A tyrosine exposed among arginines is the most distinctive residue of this site. It offers an aromatic face and a polar hydroxyl, and its helix carries both greasy and charged neighbors. The target is the bacterial enzyme holo-[acyl-carrier-protein] synthase, and the binder is an antibody Fv with a heavy and a light chain. Every structure and every binding effect described here is calculated, not measured.

Target sequence: MVVGVGIDICENDRISEMLGKYKERFLNRVFTPEEVSYCLKKKDPIPHLAARFAVKEAFIKALGMRRDLTISYRDVGLKGSEGKKDIHVTGKLAEMLETKTVSSVHFSISHARDYSNACVILERG

Starting design, heavy and light variable domains: VH: QVQLQESGPGLVQPSQSLSITCTVSGFSLTYYDVHWVRQSPGKGLEWLGVIAFDGLELYNAAFISRLSISKDNSKSQVFFKMNSLQTNDTAIYFCVRHEDGKKHTGYWGQGTLVTVSA VL: DVLMTQTPLSLPVSLGDQASISCRSSQTLLESYGKIFLEWYLQKPGQSPKLLIYKASNRASGVPDRFSGSGSGTDFTLKISRVEAADLGVYYCFQQNTDPATFGGGTKLEIK

Structure prediction before any mutation:
């Protein structure tokens, strides 16, 4: 049973501007060390970072409205290699999955020259 | 449409604290950064600090010991507090949504005049 | 802190003149992911500053093409090809490449 769906579209230029302005503070606050390591190995890391940012936003939307500053973007991220990526969830967001009895998290990402997007589906049973 | 509006005390005595509330509409504080800038005849425009979409706070080093910025995303409000005001802190204070990505139409509040006078 | 020095401080013009305003940074504004966060603003009397140019050379939405920005490193220029009455006011440059973000001191464009 689907219990949540989220979608997000991220402008690649938004990510590049945040990196230009806030540098490591942005990377370290928003992305996990594994996400940073993976993305920075790419020739152009910006669409890859933007896609992961979109995953985080889509995941949070799938859980419902959030206005709580206790939620960290690092609590949800992608792990794994090019052909075998999984969503890894920790902290407050993991607690919310348990509260909603979510058994499966599905996602897809795509990116183009100017935009990256993600869709996240939360299932029970 | 996008709007920012500052609300402050107008007149403050030396050594007192300044509190300004920036109320925003037409956009989400979970997506955009909000900057604080002041303008005075003696020093022109000065950048004071920012609160980013994710809650990161950065301050101009000249003000960091007496300035704090916070926000309430659900109320669409950003809060500015500066302690130990002196007469040279007299200025117009602005909250600003700085443009990111492809939206290049910077949005400034109207500004609020704060006069520090003995 | 990066000091942004504008010249001239005052620029008297006749309507229809070309105008050129310089902004020089005390340190090179280094590109970060191919971007230089250098902006130009116009402030008319009694109004908030309005964005004219972002990333050194791009016109903001609704800004006429008689405005152009250029420059890199430490030297940046705003040019107005034909000054109109609506262009009068104080121009500021602004950088966000290096913390803290800093403004130039302003250049007043005024009638001779």
């Amino acid at each position: 049973m689907v219990v949540g769906v989220g979608i997000d579209i991220c402008e690649n230029d938004r990510i590049s501007e945040m990196l230009g302005k806030y540098k490591e503070r942005f990377l370290n606050r928003v992305f996990t060390p594994e996400e940073v390591s993976y993305c920075l190995k790419k020739k152009d890391p910006i669409p890859h970072l933007a896609a992961r940012f979109a995953v985080k936003e889509a995941f949070i939307k799938a859980l419902g409205m959030r206005r709580d500053l206790t939620i960290s973007y690092r609590d949800v991220g992608l792990k794994g290699s090019e052909g075998k990526k999984d969503i890894h969830v920790t902290g407050k967001l993991a607690e919310m999955l348990e509260t909603k009895t979510v058994s499966s998290v599905h996602f897809s990402i795509s990116h183009a020259r100017d935009y990256s997007n993600a869709c996240v589906i939360l299932e029970r049973g | 449409q996008v709007q920012l509006q500052e609300s402050g005390p107008g007149l403050v005595q030396p050594s007192q604290s300044l509190s300004i509330t920036c109320t925003v509409s037409g956009f989400s504080l979970t997506y955009y950064d909000v900057h604080w800038v002041r303008q005075s005849p003696g020093k022109g425009l000065e950048w004071l600090g920012v609160i980013a979409f994710d809650g990161l706070e950065l301050y101009n080093a000249a003000f960091i010991s007496r300035l704090s910025i916070s926000k309430d995303n659900s109320k669409s409000q950003v809060f500015f507090k500066m302690n130990s005001l002196q007469t040279n802190d007299t200025a117009i204070y602005f909250c600003v949504r700085h443009e990111d990505g492809k939206k290049h139409t910077g949005y400034w509040g109207q500004g609020t005049l704060v006069t520090v006078s003995a | 802190d990066v000091l942004m020095t504008q010249t001239p401080l005052s620029l008297p013009v006749s309507l229809g003149d070309q105008a050129s305003i310089s902004c020089r940074s005390s340190q090179t504004l280094l590109e970060s992911y191919g971007k230089i966060f250098l902006e130009w603003y116009l402030q008319k009397p009694g109004q908030s500053p309005k964005l004219l140019i972002y990333k050194a050379s791009n016109r903001a939405s609704g800004v006429p093409d008689r405005f152009s920005g250029s420059g890199s490193g430490t030297d940046f220029t705003l040019k107005i090809s034909r000054v109109e009455a609506a262009d009068l006011g104080v121009y500021y440059c602004f950088q966000q490449n290096t913390d803290p973000a800093t403004f130039g001191g302003g250049t007043k464009l005024e009638i001779k």

Residues are numbered sequentially along each chain shown. The tyrosine is target Tyr22. Around it lie target Met18 and Phe26, with target Phe53 and Tyr73 nearby. Target Arg14, Arg25 and Arg29 add positive charge, and target Asp13 and Glu17 add negative charge. In the starting model the heavy chain covers the greasy patch and the arginines, while the light chain reaches target Leu19, Ile46 and the acidic residues.

## Trial 1: heavy 55 and 101, light 35

The substitutions are heavy Gly55Thr in CDR-H2, heavy Gly101Glu in CDR-H3 and light Lys35Asn in CDR-L1. Predicted binding is sharply reduced, so the starting design remains the best design so far. Before the change, heavy Gly55 only grazes target Arg29, the backbone of heavy Gly101 hydrogen-bonds to target Glu17, and light Lys35 forms a salt bridge with target Asp13. The variant has no reliable model, so its new contacts are unknown. One plausible factor is that Asn, being neutral, cannot replace the charge pairing of Lys.

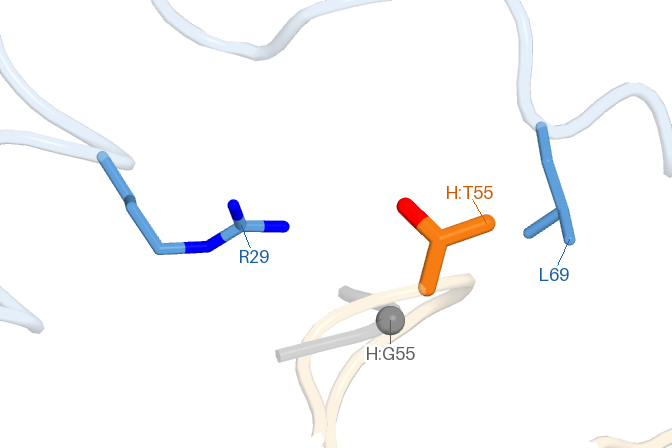
Heavy Gly55Thr laid onto the earlier design's pose, with the old side chain gray, the new one orange, and target Arg29 and Leu69 blue. Here and below, any dashes link polar atoms that lie close in one sampled model; the text goes by what most predictions agree on, which may be fewer bonds.

## Trial 2: heavy 31, 58 and 100

Here heavy Tyr31Asp (CDR-H1), heavy Leu58Phe (CDR-H2) and heavy Asp100Pro (CDR-H3) are combined. Predicted binding is essentially unchanged, and the best design so far is kept. The backbone bond from heavy Tyr31 to target Arg14 disappears, and Asp31 settles on nothing. Phe58 keeps the contacts of Leu58 with target Tyr22 and Arg25 and adds target Met18 and Phe26. Pro100 gives up a salt bridge with target Lys21 and rests against target Arg14. The whole pose also shifts, so gains and losses may simply offset each other.

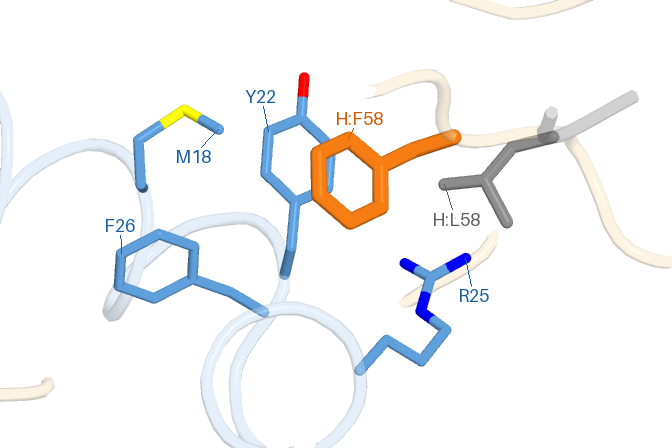
Heavy Leu58Phe beside target Met18, Tyr22, Arg25 and Phe26.

## Trial 3: heavy 31, light 33

This trial pairs heavy Tyr31Asp with light Tyr33Gln, in CDR-L1. The pair is computed to be unfavorable and is not carried forward. Asp31 now makes only marginal contact with target Arg14 and Arg67. Light Tyr33 had lain against target Leu19 and Ile46; Gln33 keeps Leu19, picks up target Ser16 and Gly20, and loses Ile46. A polar, non-aromatic side chain is probably a poorer partner for this greasy spot, though the trial does not separate the two substitutions.

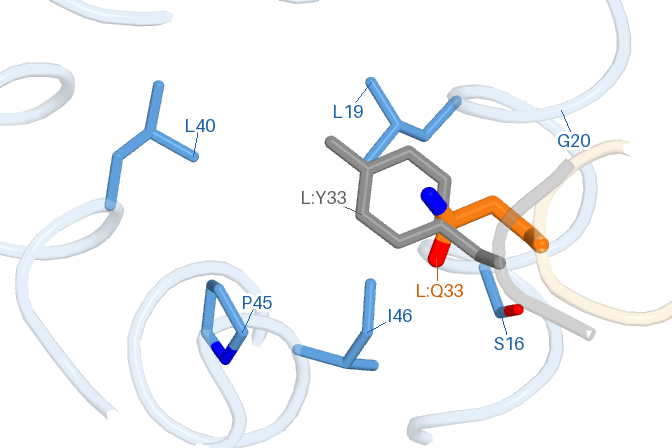
Light Tyr33Gln with target Ser16, Leu19, Gly20, Leu40, Pro45 and Ile46.

## Trial 4: heavy 31 and 56, light 32

Heavy Tyr31Gln, heavy Leu56Asp (CDR-H2) and light Ser32Thr (CDR-L1) go in together. The set is expected to hurt badly, and the earlier design stands. Heavy Leu56 had packed against target Arg25 and Arg29, and light Ser32 against target Gly20. An acidic residue facing two arginines looks reasonable on paper, yet no trustworthy pose emerges to show what Asp56 does. The contacts therefore cannot explain the drop or assign it to one substitution.

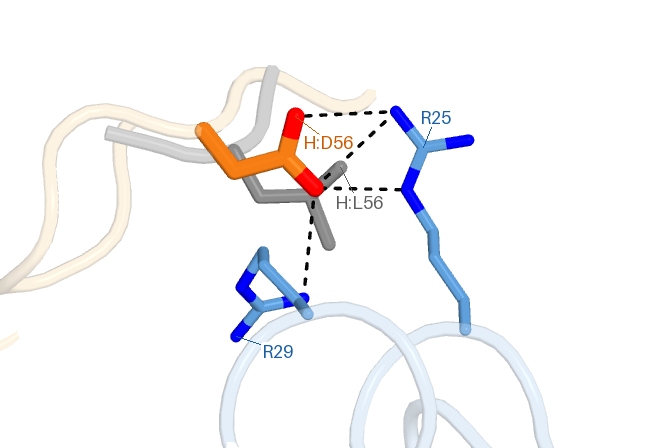
Heavy Leu56Asp near target Arg25 and Arg29.

## Trial 5: heavy 99, light 33

The substitutions are heavy Glu99Arg, in CDR-H3, and light Tyr33Arg. Predicted affinity decreases by a large margin, leaving the best design so far in place. Heavy Glu99 had made only slight contact with target Lys21, whereas light Tyr33 had packed on target Leu19 and Ile46. The new interface cannot be modelled with confidence. A likely contributor is the charge of Arg33, which suits greasy neighbors poorly, but Arg99 changes at the same time.

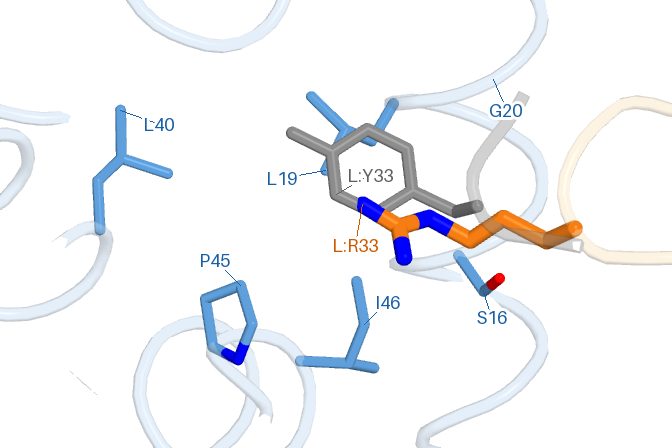
Light Tyr33Arg with target Ser16, Leu19, Gly20, Leu40, Pro45 and Ile46.

## Trial 6: heavy 56 and 102, light 33

Three substitutions are made: heavy Leu56Ile, heavy Lys102Phe (CDR-H3) and light Tyr33Phe. Predicted binding is reduced, and none of them is kept. Leu56 had covered target Arg25 and Arg29, Lys102 had hovered near target Asp114, and light Tyr33 had sat on target Leu19 and Ile46. Two of the swaps are conservative, and the third removes a positive charge near an acidic residue, which may matter. With no dependable pose, the contacts leave the cause open.

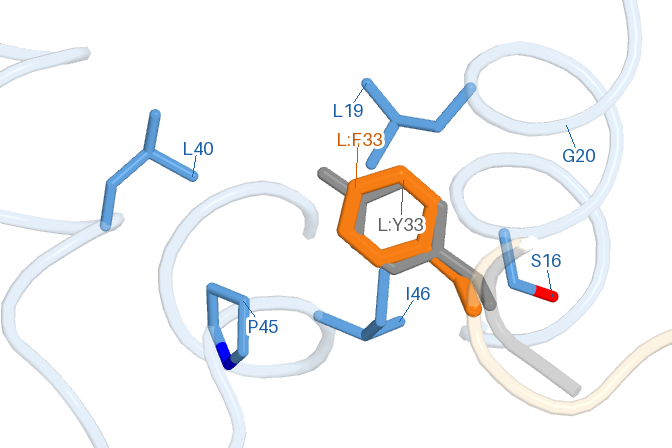
Light Tyr33Phe with target Ser16, Leu19, Gly20, Leu40, Pro45 and Ile46.

## Trial 7: heavy 30, light 33

Heavy Thr30Ile, in CDR-H1, is combined with light Tyr33Ala. The combination is computed to be strongly unfavorable, so the design is not updated. Heavy Thr30 had contributed little, only brushing target Arg14 and Tyr73. Light Tyr33 had filled the space against target Leu19 and Ile46. Ala is much smaller, so lost bulk there is a reasonable suspect, although the variant's pose is too uncertain to confirm it.

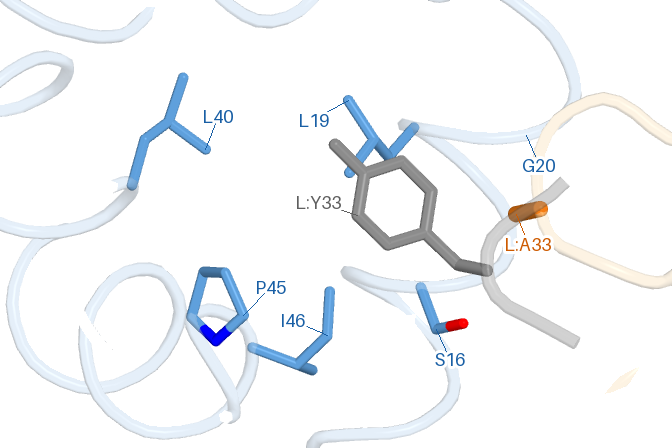
Light Tyr33Ala with target Ser16, Leu19, Gly20, Leu40, Pro45 and Ile46.

## Trial 8: heavy 31 and 100

Heavy Tyr31Asp returns, now with heavy Asp100Leu. Predicted binding is again about the same, and the best design so far does not change. Asp31 barely reaches target Arg14 and Arg67. Leu100 gives up the salt bridge with target Lys21 but also leaves the like charge of target Glu17, packing instead on target Arg14 and Met18. Light Lys35 loses its packing on target Glu17. The new greasy contact may compensate for the lost charge pair.

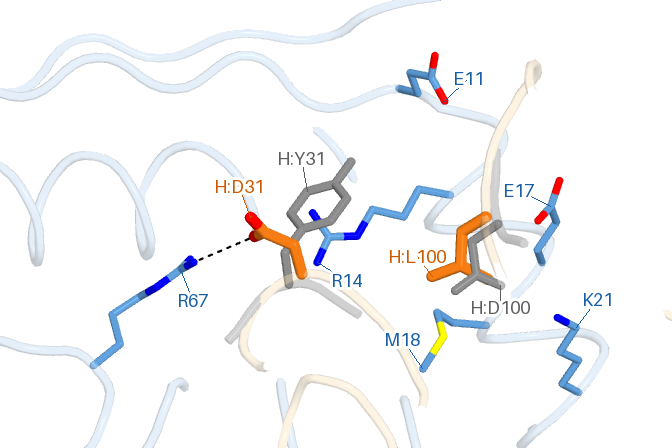
Heavy Asp100Leu and Tyr31Asp with target Glu11, Arg14, Glu17, Met18, Lys21 and Arg67.

## Trial 9: light 33 and 37

Both substitutions fall in CDR-L1: light Tyr33Arg and light Phe37Lys. They are expected to hurt severely, and the previous design is retained. Light Tyr33 had packed on target Leu19 and Ile46, and light Phe37 on target Glu17, Gly20 and Lys21. No believable pose shows where the new side chains go. Replacing two aromatic rings with positive charges, one of them beside target Lys21, is a likely source of trouble.

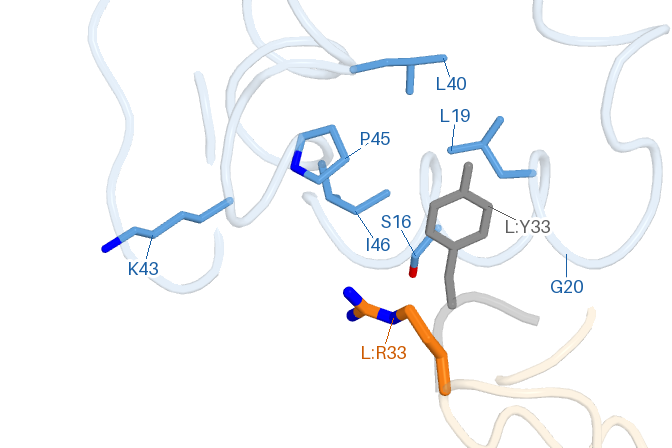
Light Tyr33Arg laid onto the earlier design's pose, with target Ser16, Leu19, Gly20, Leu40, Lys43, Pro45 and Ile46.

## Trial 10: heavy 58 and 99

The substitutions are heavy Leu58Phe and heavy Glu99Arg. Predicted binding is improved, and both are carried forward in a new best design so far. Phe58 touches target Met18, Tyr22, Arg25 and Phe26, where Leu58 had reached only Tyr22 and Arg25. Arg99 forms a salt bridge with target Glu11, though it also sits close to the like charge of target Arg14. The pose shifts: heavy Val50 now meets target Tyr22, while heavy Asp33 loses its hydrogen bond to that tyrosine. Wider aromatic contact from Phe58 may help, but the two substitutions are not separated.

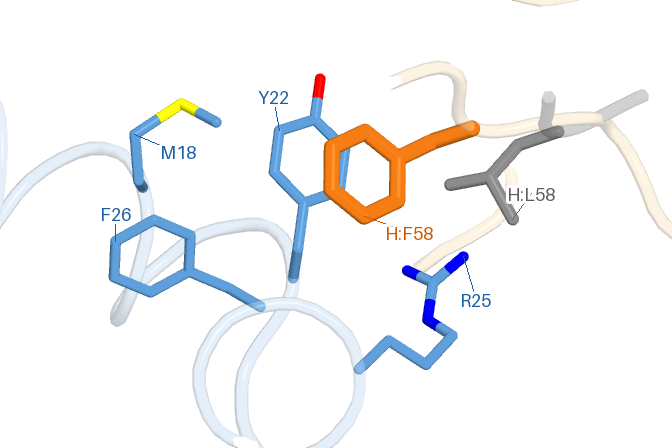
Heavy Leu58Phe with target Met18, Tyr22, Arg25 and Phe26.

## Trial 11: heavy 33, light 31

Now heavy Asp33Tyr (CDR-H1) and light Glu31Thr (CDR-L1) are tried. Predicted affinity decreases, so the design from trial 10 stays. Heavy Asp33 had formed a salt bridge with target Arg14; Tyr33 packs on target Glu17 and Met18 instead. Light Thr31 gains a contact with target Gly20. Elsewhere, heavy Leu56 leaves target Arg29, and light Lys35 loses its salt bridge with target Asp13. Losing the negative charge opposite Arg14 may be part of the cost.

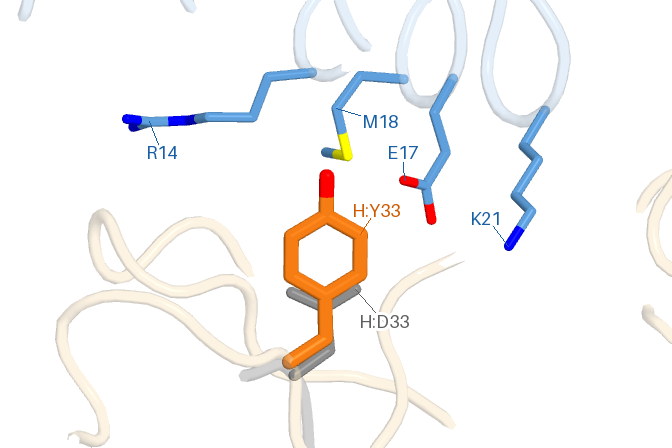
Heavy Asp33Tyr with target Arg14, Glu17, Met18 and Lys21.

## Trial 12: heavy 52 and 53

Two neighbors in CDR-H2 change: heavy Ala52Leu and heavy Phe53Tyr. The pair is computed to be favorable, and both join the best design so far. Leu52 keeps the contact of Ala52 with target Met18 and adds target Tyr22. Tyr53 stays against target Arg14 but gives up target Met18 and Phe53. Heavy Asp54 also loses a backbone bond to target Arg67. The larger greasy side chain at 52 could account for some of the gain, though Tyr53 may contribute too.

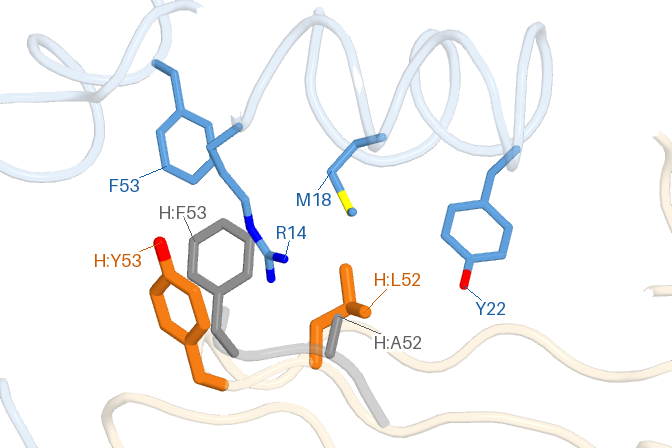
Heavy Phe53Tyr and Ala52Leu with target Arg14, Met18, Tyr22 and Phe53.

## Trial 13: heavy 57 and 58

The next pair in CDR-H2 is heavy Glu57Tyr and heavy Phe58Ile. Predicted binding is reduced, and neither is adopted. Tyr57 preserves the backbone hydrogen bond to target Arg29 and even packs on it. Ile58 still meets target Tyr22 and Arg25 but no longer touches target Phe26. Loss of the aromatic ring at 58 is a plausible reason, with the lost acidic charge at 57 not ruled out.

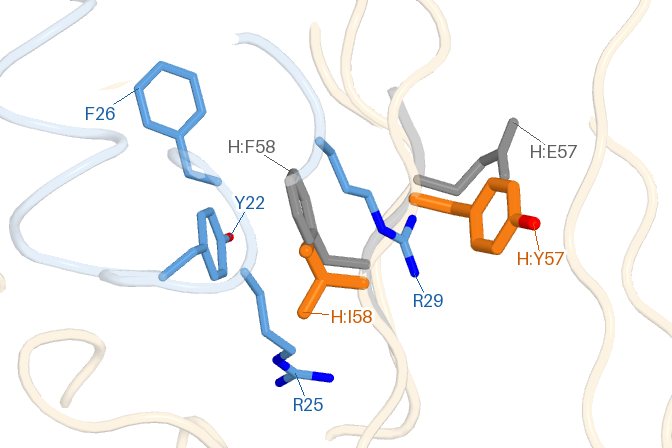
Heavy Phe58Ile and Glu57Tyr with target Tyr22, Arg25, Phe26 and Arg29.

## Trial 14: heavy 54 and 102, light 35

The substitutions are heavy Asp54Phe, heavy Lys102Arg and light Lys35Tyr. Together they are expected to help, and all three are carried forward. Asp54 had sat near the like charge of target Glu57; Phe54 packs on target Met18, Val30, Phe53 and Tyr73. Arg102 forms a salt bridge with target Asp114, and its backbone bonds to target Glu11. Light Tyr35 trades a salt bridge with target Asp13 for a hydrogen bond to target Ser16 and packing on Ser16 and Glu17. An aromatic ring among greasy residues is the clearest candidate for the gain, but no single substitution can claim it.

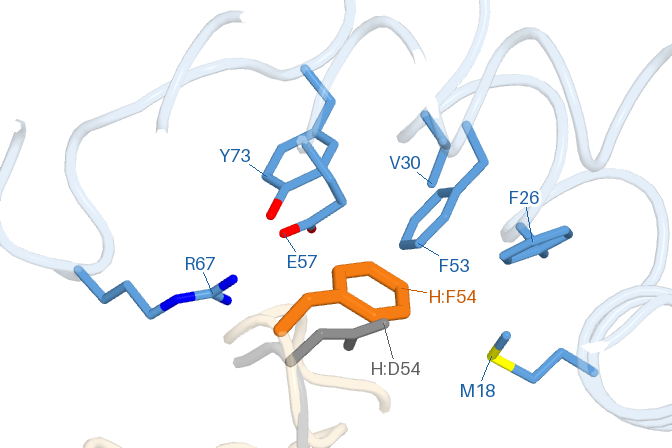
Heavy Asp54Phe with target Met18, Phe26, Val30, Phe53, Glu57, Arg67 and Tyr73.

## Trial 15: heavy 99 and 100

Heavy Arg99Glu and heavy Asp100His are introduced side by side in CDR-H3. Predicted binding is unchanged, and the design from trial 14 is kept. Glu99 loses the salt bridge with target Glu11 and only grazes target Glu17. His100 gives up the salt bridge with target Lys21 but hydrogen-bonds to target Arg14 and packs on it. Heavy Arg102 and light Tyr35 each lose a hydrogen bond. The new contacts with Arg14 may balance these losses.

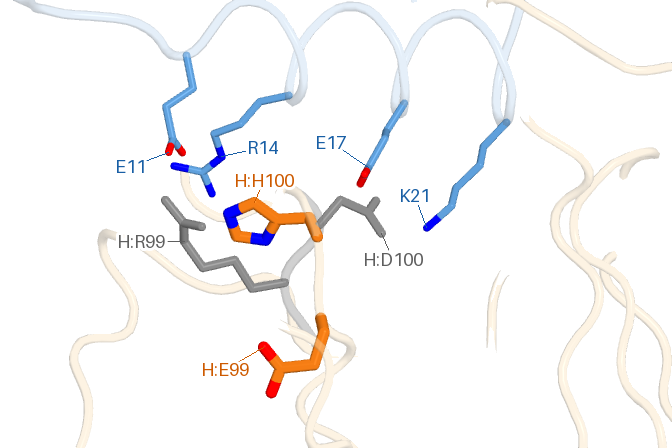
Heavy Asp100His and Arg99Glu with target Glu11, Arg14, Glu17 and Lys21.

## Trial 16: heavy 100 and 102

This trial combines heavy Asp100Leu with heavy Arg102Lys. The pair is computed to be unfavorable and is set aside. Leu100 packs on target Glu17, Met18 and Lys21 but cannot form the salt bridge with Lys21. Lys102 keeps its backbone bond to target Glu11, while its salt bridge moves from target Asp114 to Asp13. Light Gln96 gains a hydrogen bond to Lys21. Heavy Glu57, itself unaltered, loses its salt bridge and backbone bond to target Arg29, which may explain part of the decline.

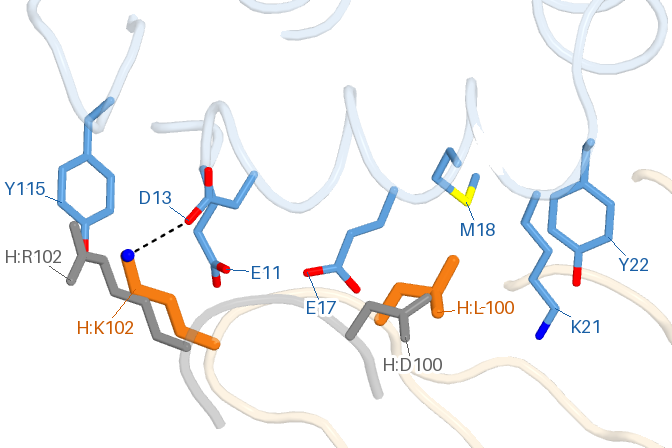
Heavy Arg102Lys and Asp100Leu with target Glu11, Asp13, Glu17, Met18, Lys21, Tyr22 and Tyr115.

## The overall best design

The overall best is the design reached in trial 14. It differs from the start by heavy Ala52Leu, Phe53Tyr, Asp54Phe, Leu58Phe, Glu99Arg and Lys102Arg, and by light Lys35Tyr. Its predicted binding is far better than the start's, and its interface is modelled with confidence. Whether it binds in reality is unknown.

Final design, heavy and light variable domains: VH: QVQLQESGPGLVQPSQSLSITCTVSGFSLTYYDVHWVRQSPGKGLEWLGVILYFGLEFYNAAFISRLSISKDNSKSQVFFKMNSLQTNDTAIYFCVRHRDGRKHTGYWGQGTLVTVSA VL: DVLMTQTPLSLPVSLGDQASISCRSSQTLLESYGYIFLEWYLQKPGQSPKLLIYKASNRASGVPDRFSGSGSGTDFTLKISRVEAADLGVYYCFQQNTDPATFGGGTKLEIK

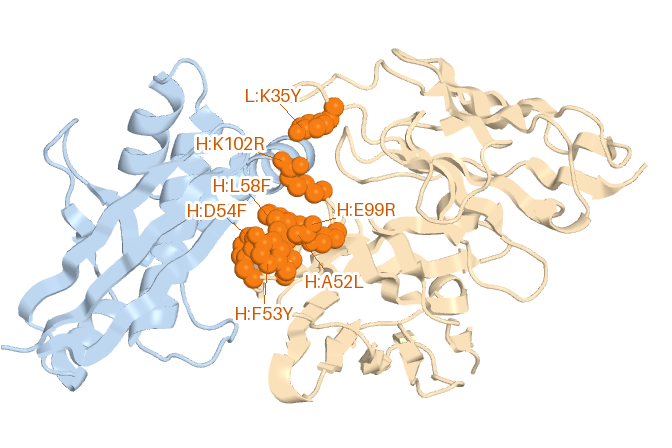
The whole final complex, with the target pale blue, the binder pale orange, and the side chains that differ from the start shown as orange spheres.

## What this target wants from a binder

The predictions favor a greasy, largely aromatic CDR-H2 over target Met18, Tyr22, Phe26, Phe53 and Tyr73. Leu at heavy 52 and Phe at 54 and 58 fit that need, and Tyr at 53 is compatible with it. Leu is the safest choice seen at heavy 56, since Asp and Ile both appear in losing sets. Glu at heavy 57 suits target Arg29.

In CDR-H3, a positive side chain at heavy 102 suits the acidic residues nearby. Arg appears in the winning set, while Phe and Lys appear in losing ones. Heavy 99 and 100 look more tolerant: each changes in trials with no predicted loss, so their salt bridges seem useful but replaceable.

On the light chain, the predictions favor keeping Tyr at 33. Gln, Arg, Phe and Ala all accompany losses, though never alone. Tyr at light 35 does well in company, and Phe at light 37 is best left aromatic.

What to avoid is charge or lost bulk against the greasy patches, and an acidic side chain beside target Glu57. Because every trial combines substitutions, these lessons are leads to test one at a time.